The binder covers a mixed surface on the phosphohistidine phosphatase SixA from Boudabousia liubingyangii: a cluster of arginines and histidines, with a more hydrophobic patch and a glycine-containing loop nearby. All structures and binding effects here come from a model, with nothing measured at the bench.

Target sequence: MCDMRNTIVLVRHSTAERFSANGDLGRALTPEGQEQAIELGKLLVKELGPSVDCLVASHAVRAQETADAIGQNLKIENLWMDRAIYDSDVDSLREIVHSCERKTLVIVGHEPTISVFAAALICDDCPGRELVYGGVPTASAIVLKTDLPFDQVCCGSCDLEAFLHAEIG

Starting binder, a 75-residue minibinder: MRKVIYPEGASEKEIEFTEKYLKNRDYFLKKYGDDDLFYFLLEETEDGNLRYKSGNKILRQFIALMADELKEFLN

Swaps always name binder residues. Each round is built on, and compared with, the best design so far.

## Round 1

Q: Is binding preserved, improved or reduced following F62L and M66F?

A: Reduced, the model predicts. In the binder's third helix, F62 lies against the target's P112, V116, G134 and G135, and M66 against G134. The variant cannot be placed reliably, perhaps because leucine fills less space or the new ring crowds the glycines.

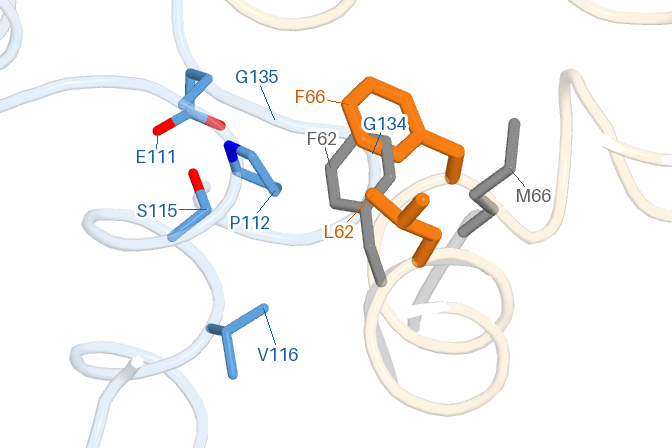
F62L and M66F near the target's P112, V116 and G134, with old side chains gray, new ones orange and target residues blue. The close-ups each come from a single predicted structure, whose polar contacts are dashed; some don't hold up in repeat predictions, and the text doesn't count them.

## Round 2

Q: What's the likely effect of D35E and F40L?

A: A predicted loss in binding. The binder's loop residue D35 forms a salt bridge with the target's R18, while F40, in the second helix, covers the target's P112. Charge and hydrophobicity are conserved, yet no dependable pose emerges, suggesting that shape matters too.

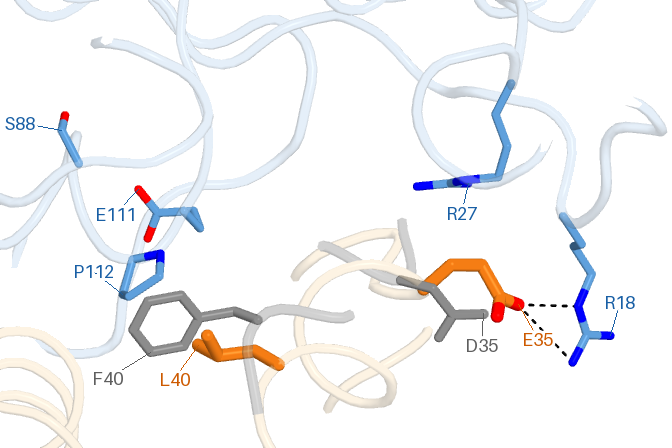
D35E and F40L near the target's R18, R27 and P112.

## Round 3

Q: Suppose Y52M and I58V were introduced. What would happen to binding?

A: Little change at all is expected. Strand position 52 makes no lasting contact either way. In the third helix, valine reaches the same target residues as isoleucine: D89, P112, T113 and V116. The starting design stays.

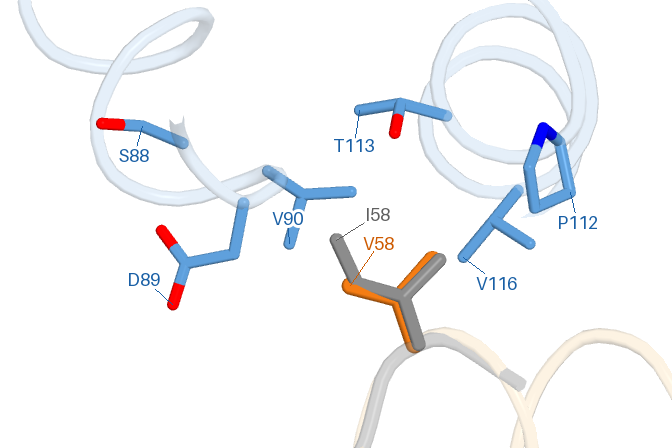
I58V beside the target's D89, P112, T113 and V116.

## Round 4

Q: Do G33S and F62Q hurt binding?

A: Yes, they are predicted to, and the pose becomes uncertain. Glutamine puts a polar amide where the binder's F62 meets hydrophobic target side chains. G33 only grazes the target's T15 and T138, but serine may restrict its loop.

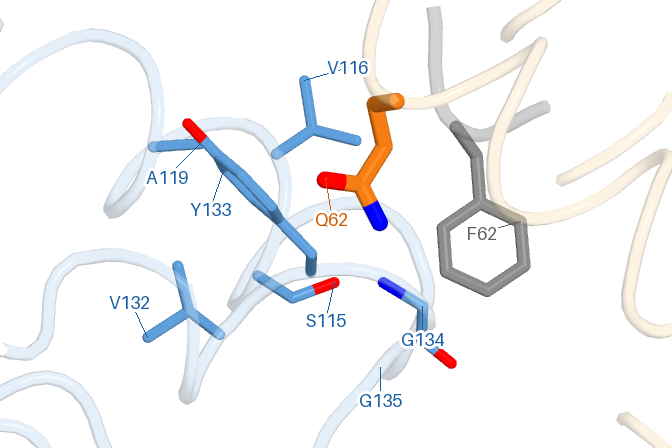
F62Q near the target's V116, G134 and G135.

## Round 5

Q: Is binding preserved, improved or reduced following Y32F and I58V?

A: Preserved, by prediction. The binder's first-helix position 32 loses hydrogen bonds to the target's G134 and T138 but keeps its backbone bond to R12, so the tyrosine hydroxyl seems dispensable. V58 still meets the target's T113 and V116. Neither swap is adopted here.

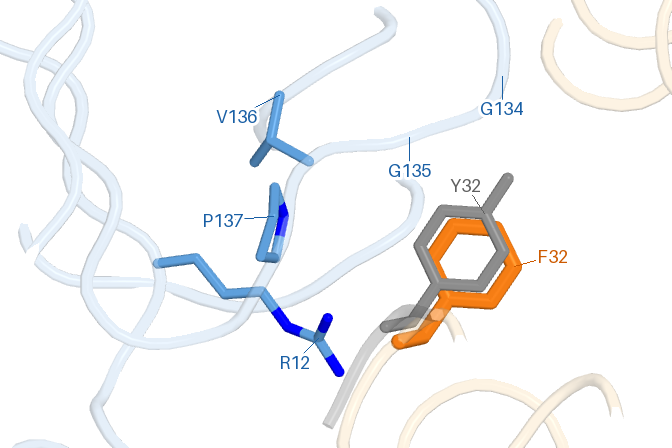
Y32F beside the target's R12, G134 and G135.

## Round 6

Q: What's the likely effect of D34N and F62R?

A: The model predicts weaker binding, with no trustworthy pose. Asparagine removes the charge that pairs the binder's loop residue D34 with the target's R27, and arginine brings a charge to the hydrophobic patch. Either could be costly.

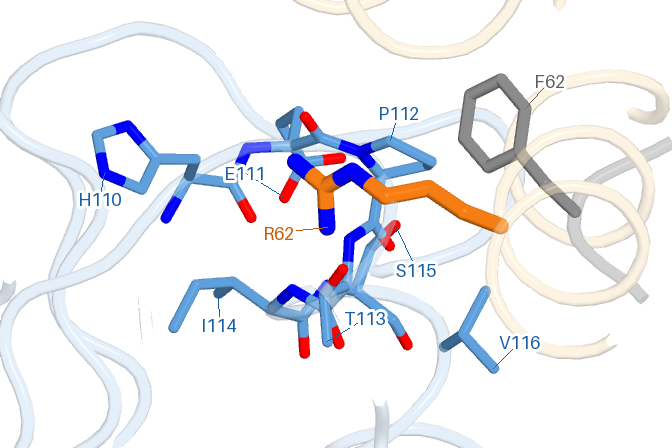
F62R, laid onto the earlier pose, near the target's P112 and V116.

## Round 7

Q: Suppose Y39D and I58F were introduced. What would happen to binding?

A: It would be expected to weaken, and the model cannot settle on a pose. The binder's Y39, in the second helix, rests against the target's D24 and R27, so aspartate might be repelled by D24. Phenylalanine may also be too bulky at 58.

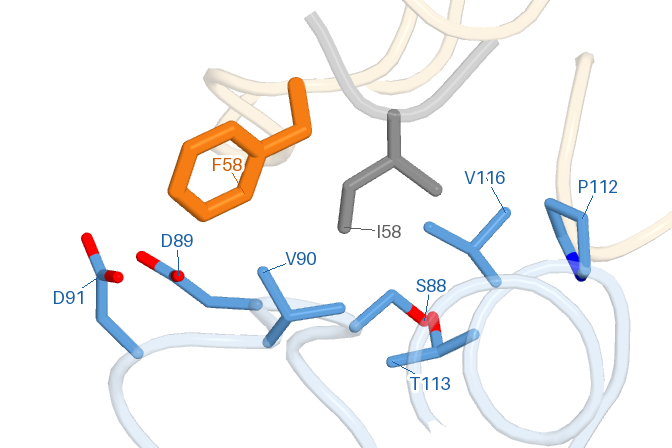
I58F, laid onto the earlier pose, near the target's D89, P112 and V116.

## Round 8

Q: Do D26E and L29F hurt binding?

A: No, they are predicted to help. In the binder's first helix, D26 has no stable contact, whereas the longer glutamate forms a salt bridge with the target's R18. F29 lies against that arginine as leucine did, and a flat ring may suit it better. Both swaps carry forward.

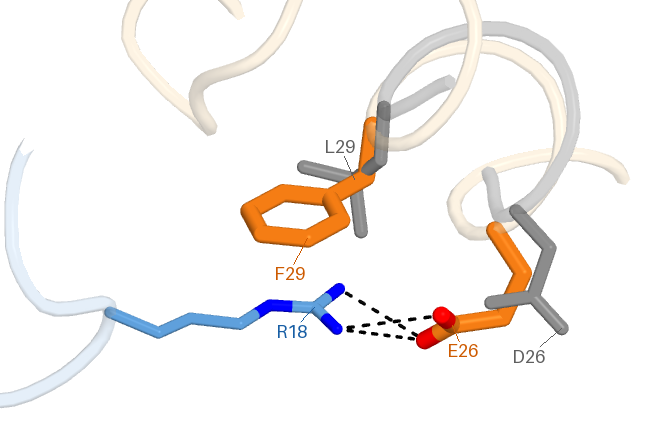
D26E and L29F beside the target's R18.

## Round 9

Q: Is binding preserved, improved or reduced following Y32F and A67K?

A: Improved, the model predicts. The binder's F32 keeps its backbone bond to the target's R12 but loses contact with G134 and G135. In the third helix, A67 only brushes the target's G134, while lysine reaches Y133. That reach may explain the gain, though it is not tested alone. Both are kept.

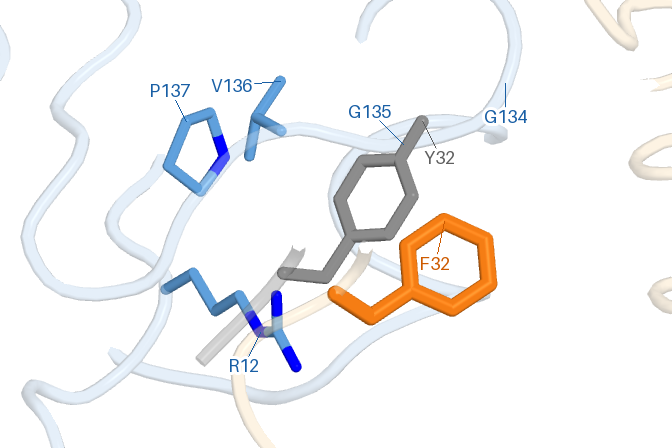
Y32F near the target's R12, G134 and G135.

## Round 10

Q: What's the likely effect of E26A and Y39V?

A: A large predicted loss in binding. Alanine gives up the salt bridge to the target's R18. Valine still touches the target's D24, but offers less surface than tyrosine and is less at home in a helix. Both may contribute.

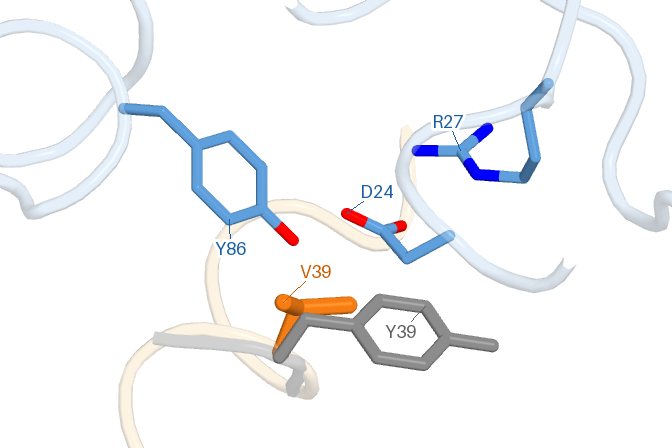
Y39V near the target's D24 and R27.

## Round 11

Q: Suppose E26Y and K57R were introduced. What would happen to binding?

A: It is predicted to weaken sharply, leaving no reliable pose. Tyrosine cannot replace the charge pairing with the target's R18. The binder's third-helix K57 only skims the target's D91 here, and arginine keeps its charge, so position 26 is the likelier cause.

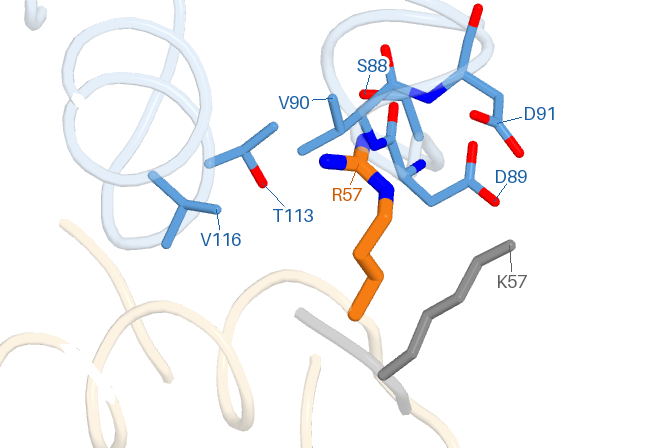
K57R, laid onto the earlier pose, near the target's D89 and D91.

## Round 12

Q: Do F62Y and K67V hurt binding?

A: Yes, in the model they do. The binder's Y62 retains the ring's contacts and adds a hydrogen bond to the backbone of the target's G134, while V67 still touches Y133. These contacts do not explain the decline, though burying a hydroxyl may carry a cost.

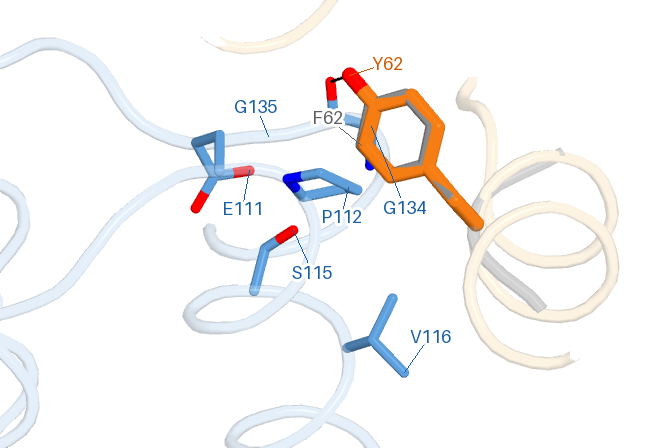
F62Y beside the target's P112, V116 and G134.

## Round 13

Q: Is binding preserved, improved or reduced following E26D and F32Y?

A: Reduced, by prediction. The binder's D26 still pairs with the target's R18, and Y32 adds contact with G135. The contacts give no clear reason, but position 32 tolerated either ring in round 5, so the shorter acid may be responsible.

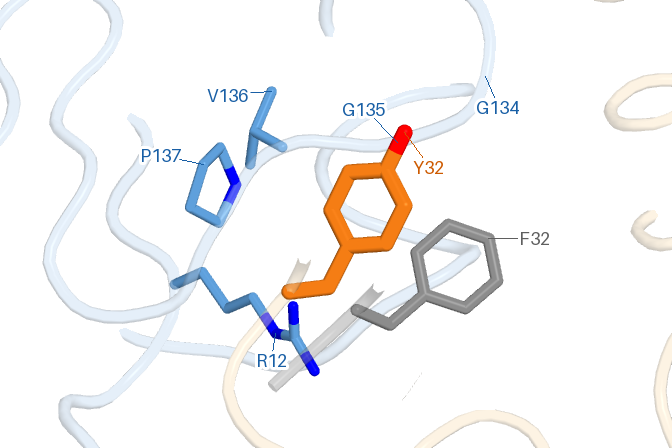
F32Y near the target's R12 and G135.

## Round 14

Q: What's the likely effect of E26R and L37F?

A: A steep computed loss, with no credible pose. Arginine replaces the salt bridge with a like charge facing the target's R18. The binder's second-helix L37 sits against the target's P112, where a larger ring might not fit.

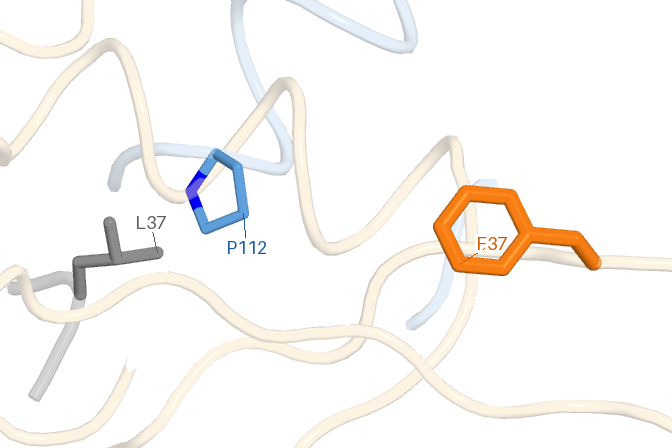
L37F, laid onto the earlier pose, beside the target's P112.

## Round 15

Q: Suppose A64P and L74K were introduced. What would happen to binding?

A: It would be expected to improve. Neither position, 64 in the third helix or 74 in the tail, holds a target contact before or after. Elsewhere, the binder's F40 and L65 gain the target's S88 and S115, while I58 loses T113. Proline may reshape the helix, but the cause is unclear. Both swaps carry forward.

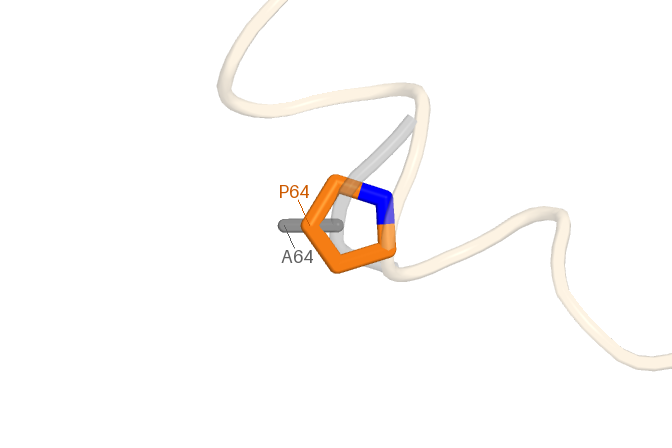
A64P, with no target residue close enough to draw.

## Round 16

Q: Do G55N and I58V hurt binding?

A: No, the model expects them to help. The binder's V58 trades the target's V90 for T113 and keeps D89, P112 and V116. Loop position 55 stays clear of the target. Earlier pairs containing I58V changed little, so the gain may depend on N55 or the intervening swaps. Both are kept.

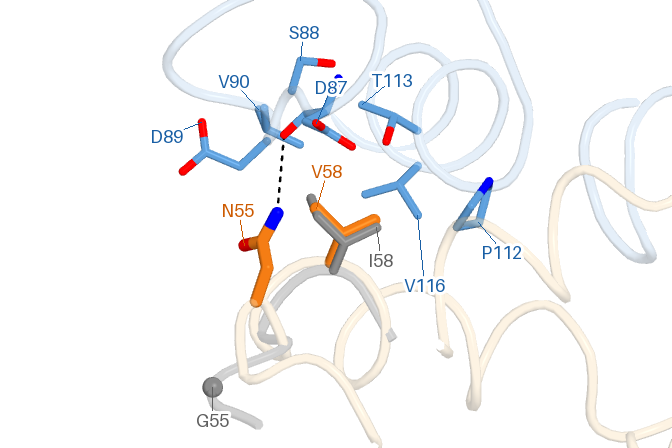
I58V and G55N near the target's D89, P112, T113 and V116.

## Round 17

Q: Is binding preserved, improved or reduced following E26D and K53Y?

A: Greatly reduced, the model predicts. The shorter aspartate hardly reaches the target's R18, and the salt bridge goes. The binder's loop position 53 has no lasting contact with either side chain, which points toward position 26, although an indirect effect remains possible.

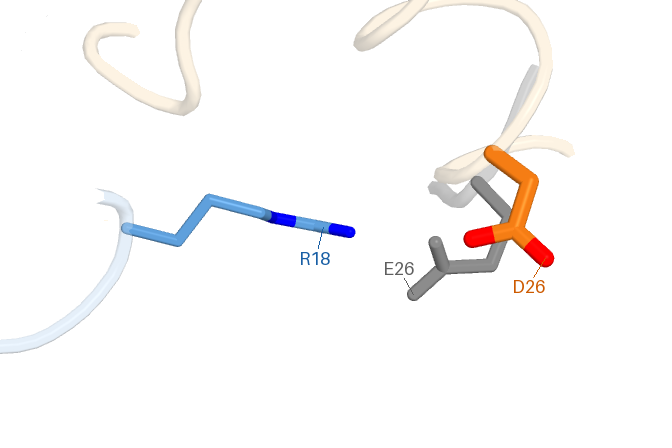
E26D beside the target's R18.

## Round 18

Q: What's the likely effect of D35Q and Y39I?

A: A large loss in binding is predicted. The binder's Q35 hydrogen-bonds to the backbone of the target's R18 and touches R27, but the salt bridge is gone. I39 still meets the target's D24. Losing the charge, the ring or both could account for it.

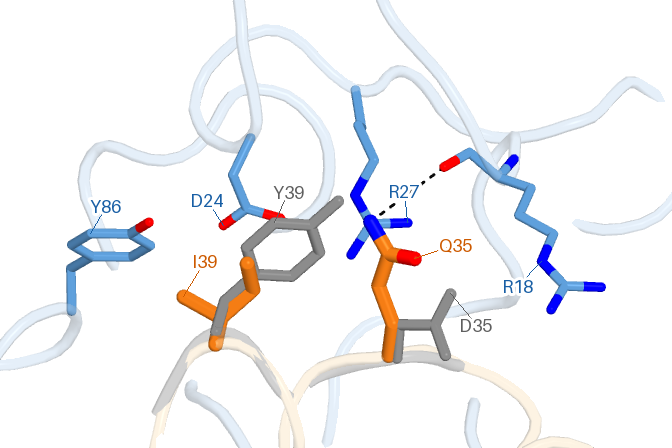
D35Q and Y39I near the target's R18, D24 and R27.

## The best design

The round 16 design is best overall, predicted to bind far better than the start, with a confidently modelled interface. It carries D26E, L29F, Y32F, G55N, I58V, A64P, A67K and L74K.

Final sequence: MRKVIYPEGASEKEIEFTEKYLKNREYFFKKFGDDDLFYFLLEETEDGNLRYKSNNKVLRQFIPLMKDELKEFKN

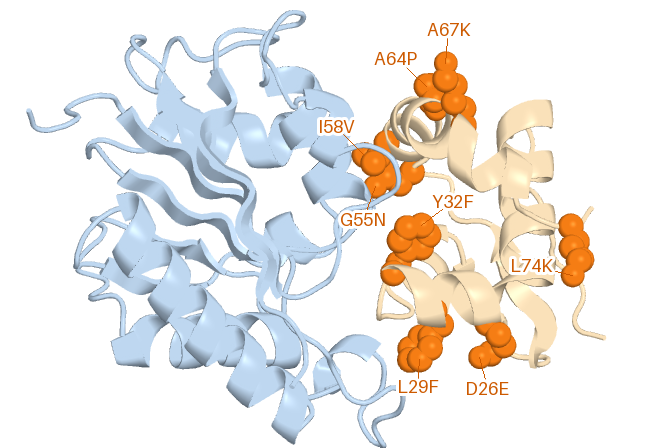
The final complex, with the target pale blue, the binder pale orange and changed side chains as orange spheres.

## What this target wants

Swaps come in pairs, so single-position preferences are inferences. The predictions favor acids facing the target's arginines: binder E26 and D35 at R18, with F29 alongside, D34 at R27, and the never-varied D36 at R12 and R62. Glutamate appears to give position 26 the reach it needs.

Over the target's P112 and V116, they favor hydrophobic side chains of fitting size: binder L37, F40, F62 and valine or isoleucine at 58, with L65 and M66 extending toward the target's Y133 and G134. Position 32 accepts either phenylalanine or tyrosine, its backbone bonding to the target's R12.

The predictions argue against shortening, neutralizing or reversing the binder's E26, removing the charge at 34 or 35, replacing Y39 or F62, and putting rings at 37, 58 or 66. An added hydrogen bond is no guarantee of better predicted binding.